Tuning a minibinder against a Rhodanobacter CENP-V/GFA domain protein

A binder at this site has to satisfy several kinds of chemistry at once. Hydrophobic side chains lie among acids, arginines and backbone groups, and covering a polar group costs it its water unless the binder supplies a new partner. The target was a CENP-V/GFA domain-containing protein from an unclassified Rhodanobacter, and the binder was a helical protein of 88 residues. Nothing was tested at the bench, and all structures and binding effects here are a model's predictions.

Target sequence: MTYLGSCLCGRVQFKAEGPAIDVHYCHCRMCQRATGSAFAILAWFDLGDVLWTHGRPKILRSSSTAQRGFCADCGTPLLLHYDGEHRLGLMVGTFERAADLVPLRHASLESRLPWTDISENADKDFIQPAAAVIAGSMSDTCCRLPGPQPTSSEIS

Starting binder: GVEINEDDIDEQNFDYDVVKKYFKEFEEDISDEALDNILQTIQLIISEEEFKKVTRKKLTQAGIDEAKQEEILELALEVHRALQEKRQ

A model of the two together, with the target as the first chain:
Amino acid sequence: MTYLGSCLCGRVQFKAEGPAIDVHYCHCRMCQRATGSAFAILAWFDLGDVLWTHGRPKILRSSSTAQRGFCADCGTPLLLHYDGEHRLGLMVGTFERAADLVPLRHASLESRLPWTDISENADKDFIQPAAAVIAGSMSDTCCRLPGPQPTSSEIS
Amino acid sequence: GVEINEDDIDEQNFDYDVVKKYFKEFEEDISDEALDNILQTIQLIISEEEFKKVTRKKLTQAGIDEAKQEEILELALEVHRALQEKRQ
């Protein structure tokens, strides 16, 4: 099946050959900042299954392990890619038929804004204490600062 | 192949128009859609094996014949390697 999507202004358009490998909420702080929302919803596809059919996203390095893409003209966030990964995450809200991409799990619940309701139709992947997640890949690979760190006093 | 000036490869702000010139010197009739997909893939950090696999698939989807795909892929890999060296 073929999914179609675009940014808000239409200058970046894509198609993705399904099915999606995974669809999930992400509550991590970087997804919150990248979207300006309480969470992102990402649909993952093989890199070779995504074709930019008009324009292309602008790519920025968002952390030591991740890049994000967005429309340079209207700002719509479009993609997330982890270094070395064969999969590309696309923002569900950019799909023409977004309702067909049902998120089946929540990632990074430790950062969930407390006034958001969590769908009972999705698995809750925040299972272990935050210390185990922080010690592992989640804090380093997902969305921890420093991305483009401005003049923060915590410069390293 | 086509000689790449490494000063044209900016790891912080990848300039599509500058890099597209290398491909158009090689193949003037290559479509903007094909170039956009190649350049998007070039910017990602992936293994050379994955890069080749993905790039061939995108060139096929854009209608590029197999003989021309291998020529374009060779240049694309050279640009990808140059970008990786700048990230050190």

Each variant was compared with its parent, the best design up to that point. Mutations always refer to the binder.

The first variant was Y16M/E33I. Binder Y16, in helix 1, lay against target R56, and E33, in helix 2, against target T53. Predicted affinity was essentially unchanged, and the starting design remained the parent. M16 still covered the arginine, while I33 only grazed target W52 and T53. Neither original side chain seemed essential in this setting.

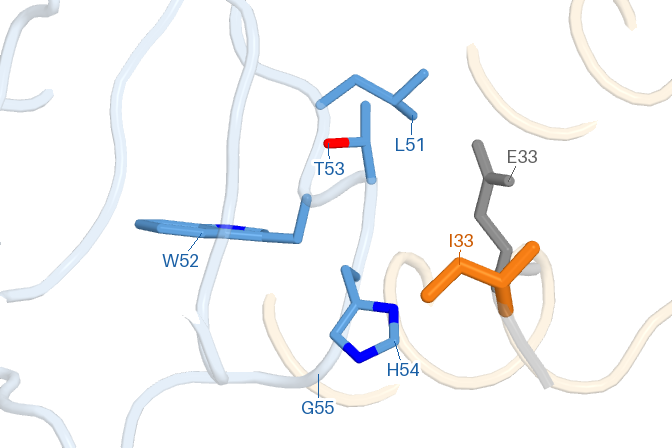
E33I beside target L51 through G55, with the old side chain gray, the new one orange and target residues blue. Only one of the repeated predictions is pictured each time, with dashes for its possible hydrogen bonds; only those that persist from model to model count as bonds in the text.

E33D/L44A shortened both the glutamate at target T53 and a leucine that rested on target L47 and H81 from the loop after helix 2. The variant scored below the parent and was dropped. D33 hardly reached T53, and A44 lost L47, merely brushing target Q67 and H81. Lost hydrophobic contact at 44 was a plausible cause, although the two mutations were not separated.

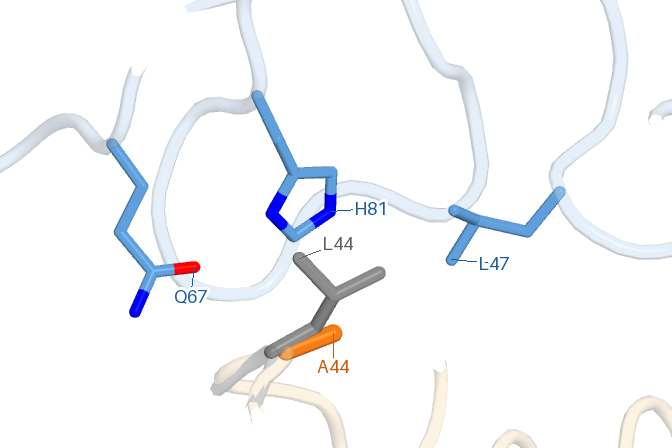
L44A with target L47, Q67 and H81.

In D36E/K58E, the original helix 2 aspartate touched target G55 and formed a salt bridge with R56, while the helix 3 lysine lightly contacted target L47, V50 and L51. The pair was expected to hurt binding and was discarded. E36 kept the salt bridge but left G55, and E58 made no lasting contact. Either loss could have mattered, as could the new negative charge on a helix facing target acids.

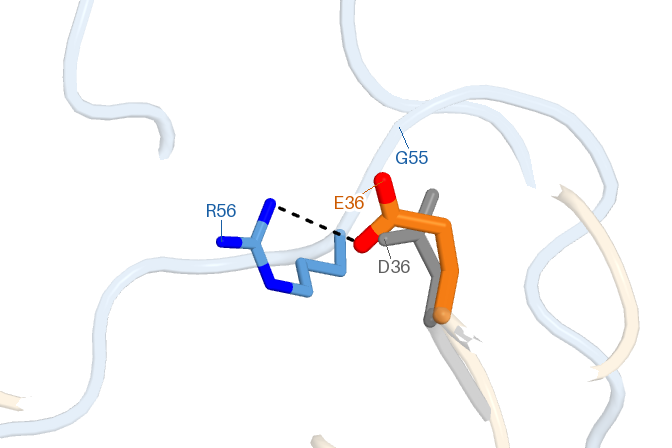
D36E with target G55 and R56.

Q40F replaced a helix 2 glutamine that lay against target W52 and P57. Predicted affinity rose, and this variant became the parent. F40 kept both contacts and also reached target I59, L79 and L88. These residues form a hydrophobic patch, which a large nonpolar ring probably filled better than an amide that must give up water to be buried.

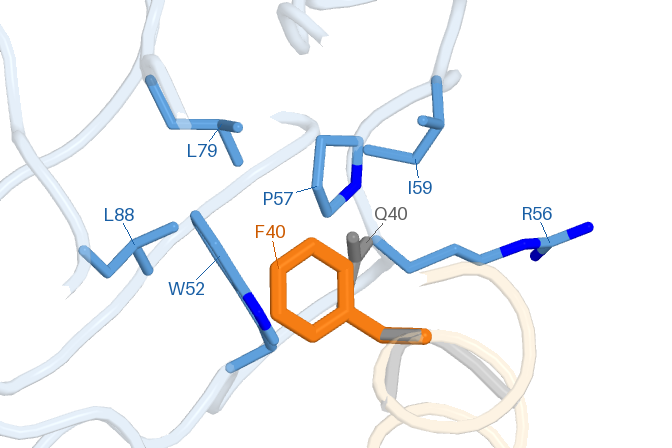
Q40F among target W52, R56, P57, I59, L79 and L88.

Y16D exchanged the tyrosine lying on target R56 for a small acid. It scored level with the parent and was not adopted. D16 made a salt bridge with R56, and binder L39 and Q43 also picked up contacts with that arginine. The new interactions may simply have offset the loss of the ring.

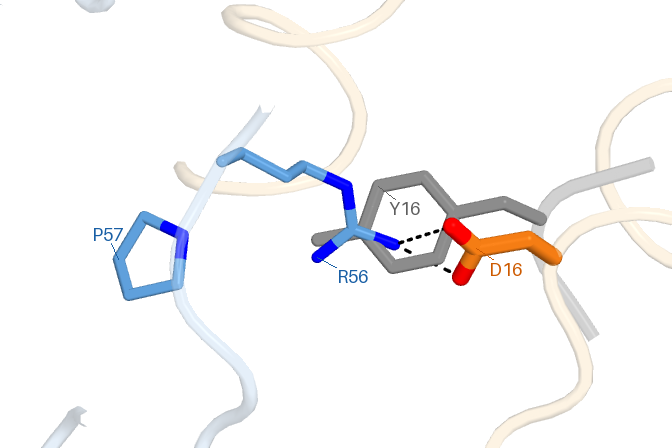
Y16D with target R56 and P57.

I46E placed an acid in the loop before helix 3, where isoleucine had contacted target L47. The variant was inferior by the score and was set aside. E46 sat against target D83, bringing like charges together. Binder L44 also left L47, and binder I45 traded its contacts with target D83 and G84 for one with L47. Repulsion and a disturbed loop were the likely costs.

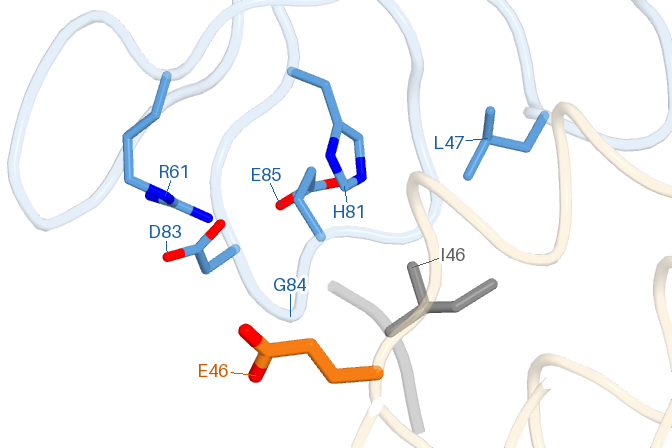
I46E with target L47, R61, H81, D83, G84 and E85.

D36K reversed the charge of an aspartate that, in this parent, touched target R56 without a salt bridge. Predicted affinity held steady, so the parent stayed. K36 lay along target G55 and R56 and hydrogen-bonded to the G55 backbone. Its flexible chain may have let the charged tip find a partner despite the nearby arginine, and an acid appeared unnecessary here.

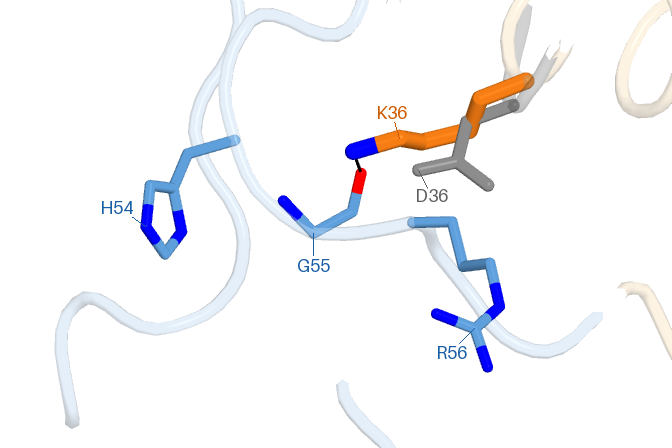
D36K with target H54, G55 and R56.

K21E/L44M changed a helix 1 lysine with no stable target contact and the loop leucine on target L47 and H81. The variant scored about the same as the parent and was not kept. E21 made no contact either, while M44 retained both of leucine's partners and added target I59. Methionine seemed an adequate hydrophobic substitute, but its extra reach brought no evident gain.

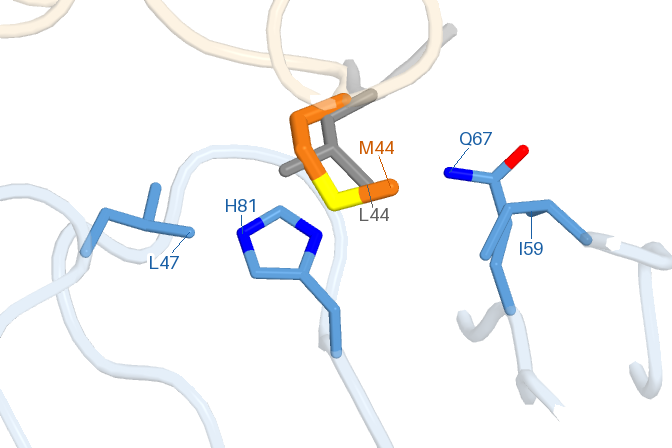
L44M with target L47, I59, Q67 and H81.

Y16F/N37I removed the hydroxyl from the tyrosine on target R56 and replaced a helix 2 asparagine that touched target L51 and W52 and hydrogen-bonded to the W52 backbone. Predicted affinity fell sharply, and both mutations were discarded. F16 stayed on R56, but I37 kept only L51, and binder D36 lost its contact with R56. Isoleucine's side chain cannot hydrogen-bond to a strand backbone, which made position 37 a strong suspect, though Y16F may have contributed.

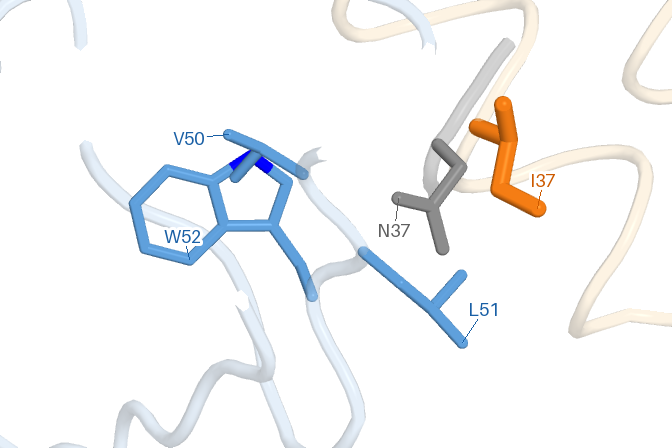
N37I with target V50, L51 and W52.

N37A/K57M altered the same asparagine, along with a helix 3 lysine that hydrogen-bonded to the backbone of target G48 and formed a salt bridge with target D49. It scored below the parent, which was retained. A37 had no persistent contact, and M57 touched G48 without either polar bond. The result again suggested a role for N37, but the lost lysine interactions could also have explained it.

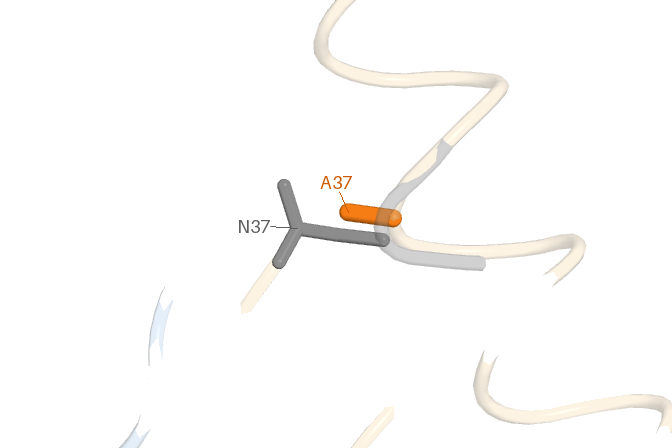
N37A, with the old binder laid onto the new pose and no target residue near enough to be drawn.

E33Q/L44M combined the methionine at the leucine contacting target L47 and H81 with a change to the glutamate that now only skimmed target L51, W52 and T53. It was expected neither to help nor to hurt, and was not carried forward. Q33 hydrogen-bonded to the backbone of target W52 and G55 and touched T53 and H54, while M44 again reached target I59. Binder I45, however, lost its contact with target D83 and its backbone bond to G84, so gains and losses may have cancelled.

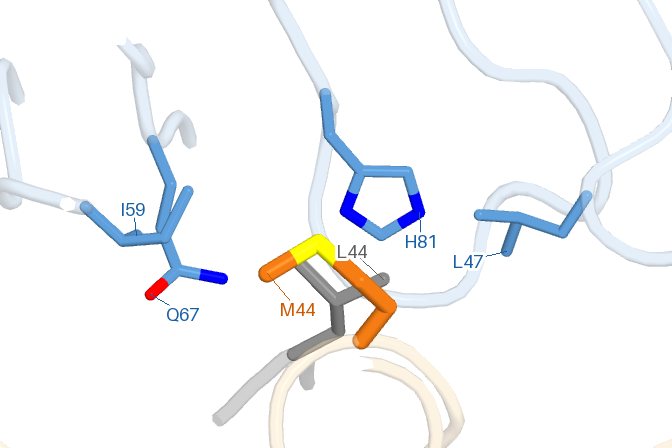
L44M, made here together with E33Q, beside target L47, I59, Q67 and H81.

T41I changed a helix 2 threonine that had no regular contact with the target. The variant was superior by the score and became the parent, now carrying Q40F/T41I. I41 made only a glancing contact with target L47, too little to explain the gain. An effect on the binder's own packing was possible but not shown.

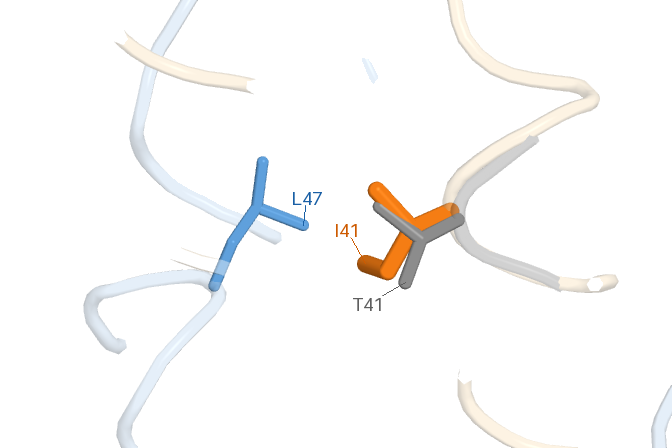
T41I with target L47.

Y16F was then made alone. In this parent, the tyrosine both lay on target R56 and hydrogen-bonded to the backbone of target P57. Predicted affinity fell, and tyrosine was kept. F16 still covered R56 but lacked the hydrogen bond, and binder D17 lost its salt bridge with R56. The hydroxyl probably mattered in this arrangement, whereas the earlier parents that tolerated methionine or aspartate had not shown that bond.

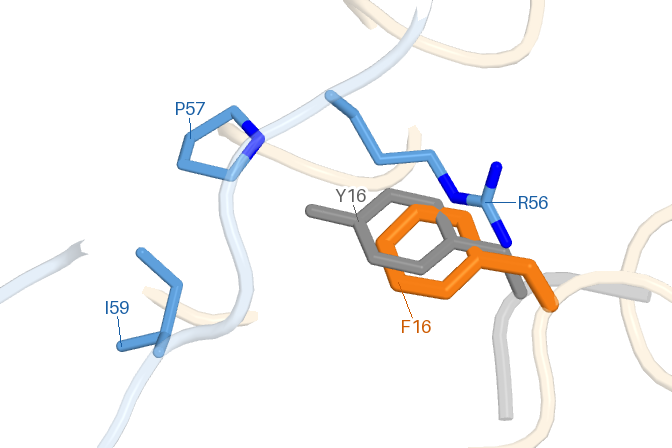
Y16F with target R56, P57 and I59.

I45N/K53R changed a loop isoleucine that touched target D83 and shared a backbone hydrogen bond with target G84, plus a helix 3 lysine with no settled contact. The pair was expected to help binding and was carried into the new parent. N45 preserved the G84 bond, hydrogen-bonded to D83 and made a backbone bond to target Q67. R53 formed a salt bridge with target D46. Both gave a target acid a suitable polar partner, so the credit could not be assigned to either alone.

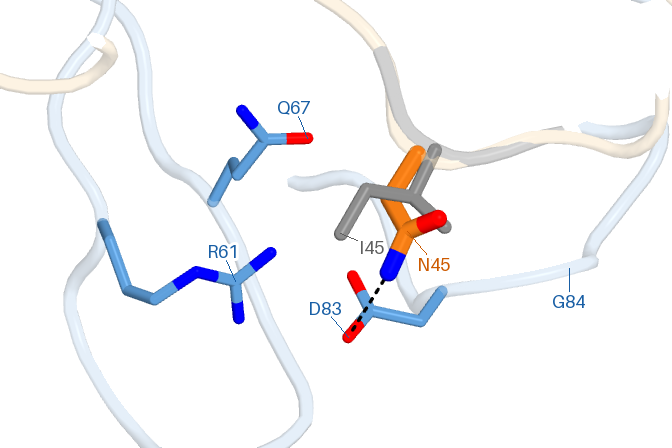
I45N with target R61, Q67, D83 and G84.

E50P replaced a helix 3 glutamate that rested on target H86, close to the like charge of target D46. The variant scored below the parent and was dropped. P50 kept the H86 contact and removed the repulsion, but binder Q12 and E33 lost packing elsewhere. Proline's rigid backbone may have shifted the helix at a cost greater than the electrostatic benefit.

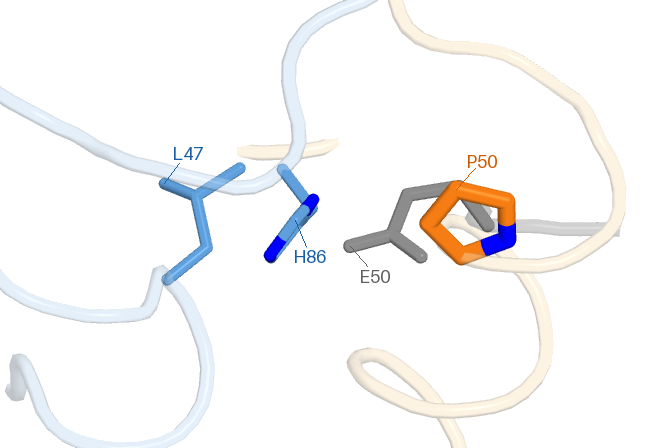
E50P with target L47 and H86.

I41T restored threonine where isoleucine had been just touching target L47. Predicted affinity barely moved, and the parent kept I41. T41 had no stable contact, and binder K58 exchanged its hydrogen bonds to the target backbone for packing on target L51. The earlier benefit of isoleucine therefore seemed either dependent on context or uncertain.

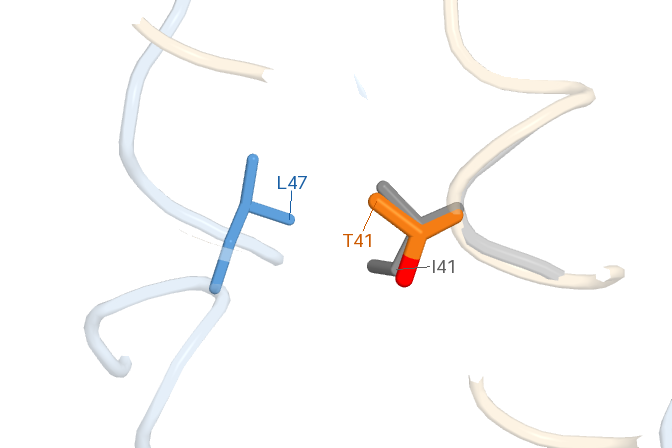
I41T with target L47.

The best design overall carried Q40F/T41I/I45N/K53R. It scored far above the starting binder, and its interface was predicted with confidence.

Final binder: GVEINEDDIDEQNFDYDVVKKYFKEFEEDISDEALDNILFIIQLNISEEEFKRVTRKKLTQAGIDEAKQEEILELALEVHRALQEKRQ

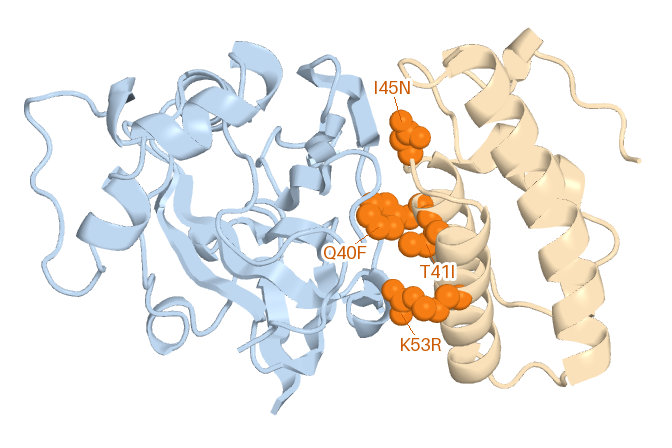
The final complex, with the target pale blue, the binder pale orange and side chains that differ from the start as orange spheres.

Taken together, the predictions favored a hydrophobic core with well-matched polar groups around it. Binder position 40 did best with a large aromatic side chain in the patch formed by target W52, P57, I59, L79 and L88. Near target L47, they favored leucine or methionine at binder 44 and isoleucine at 46, while the case for isoleucine at 41 was weaker. Binder N37 and Y16 supplied hydrogen bonds to the target backbone at W52 and P57, although N37 was never changed alone and the value of Y16 depended on the parent. The target's acids were best met by hydrogen-bond donors or positive charges, with binder N45 at D83, R53 at D46 and K57 at D49. Binder positions 33 and 36 accepted some quite different side chains.

The predictions argued against an acid at binder 46, proline at 50 and loss of the hydroxyl at 16 once it was engaged. With less certainty, because these mutations came in pairs, they also disfavored a nonpolar residue at 37, alanine at 44 and removal of the lysines at 57 and 58.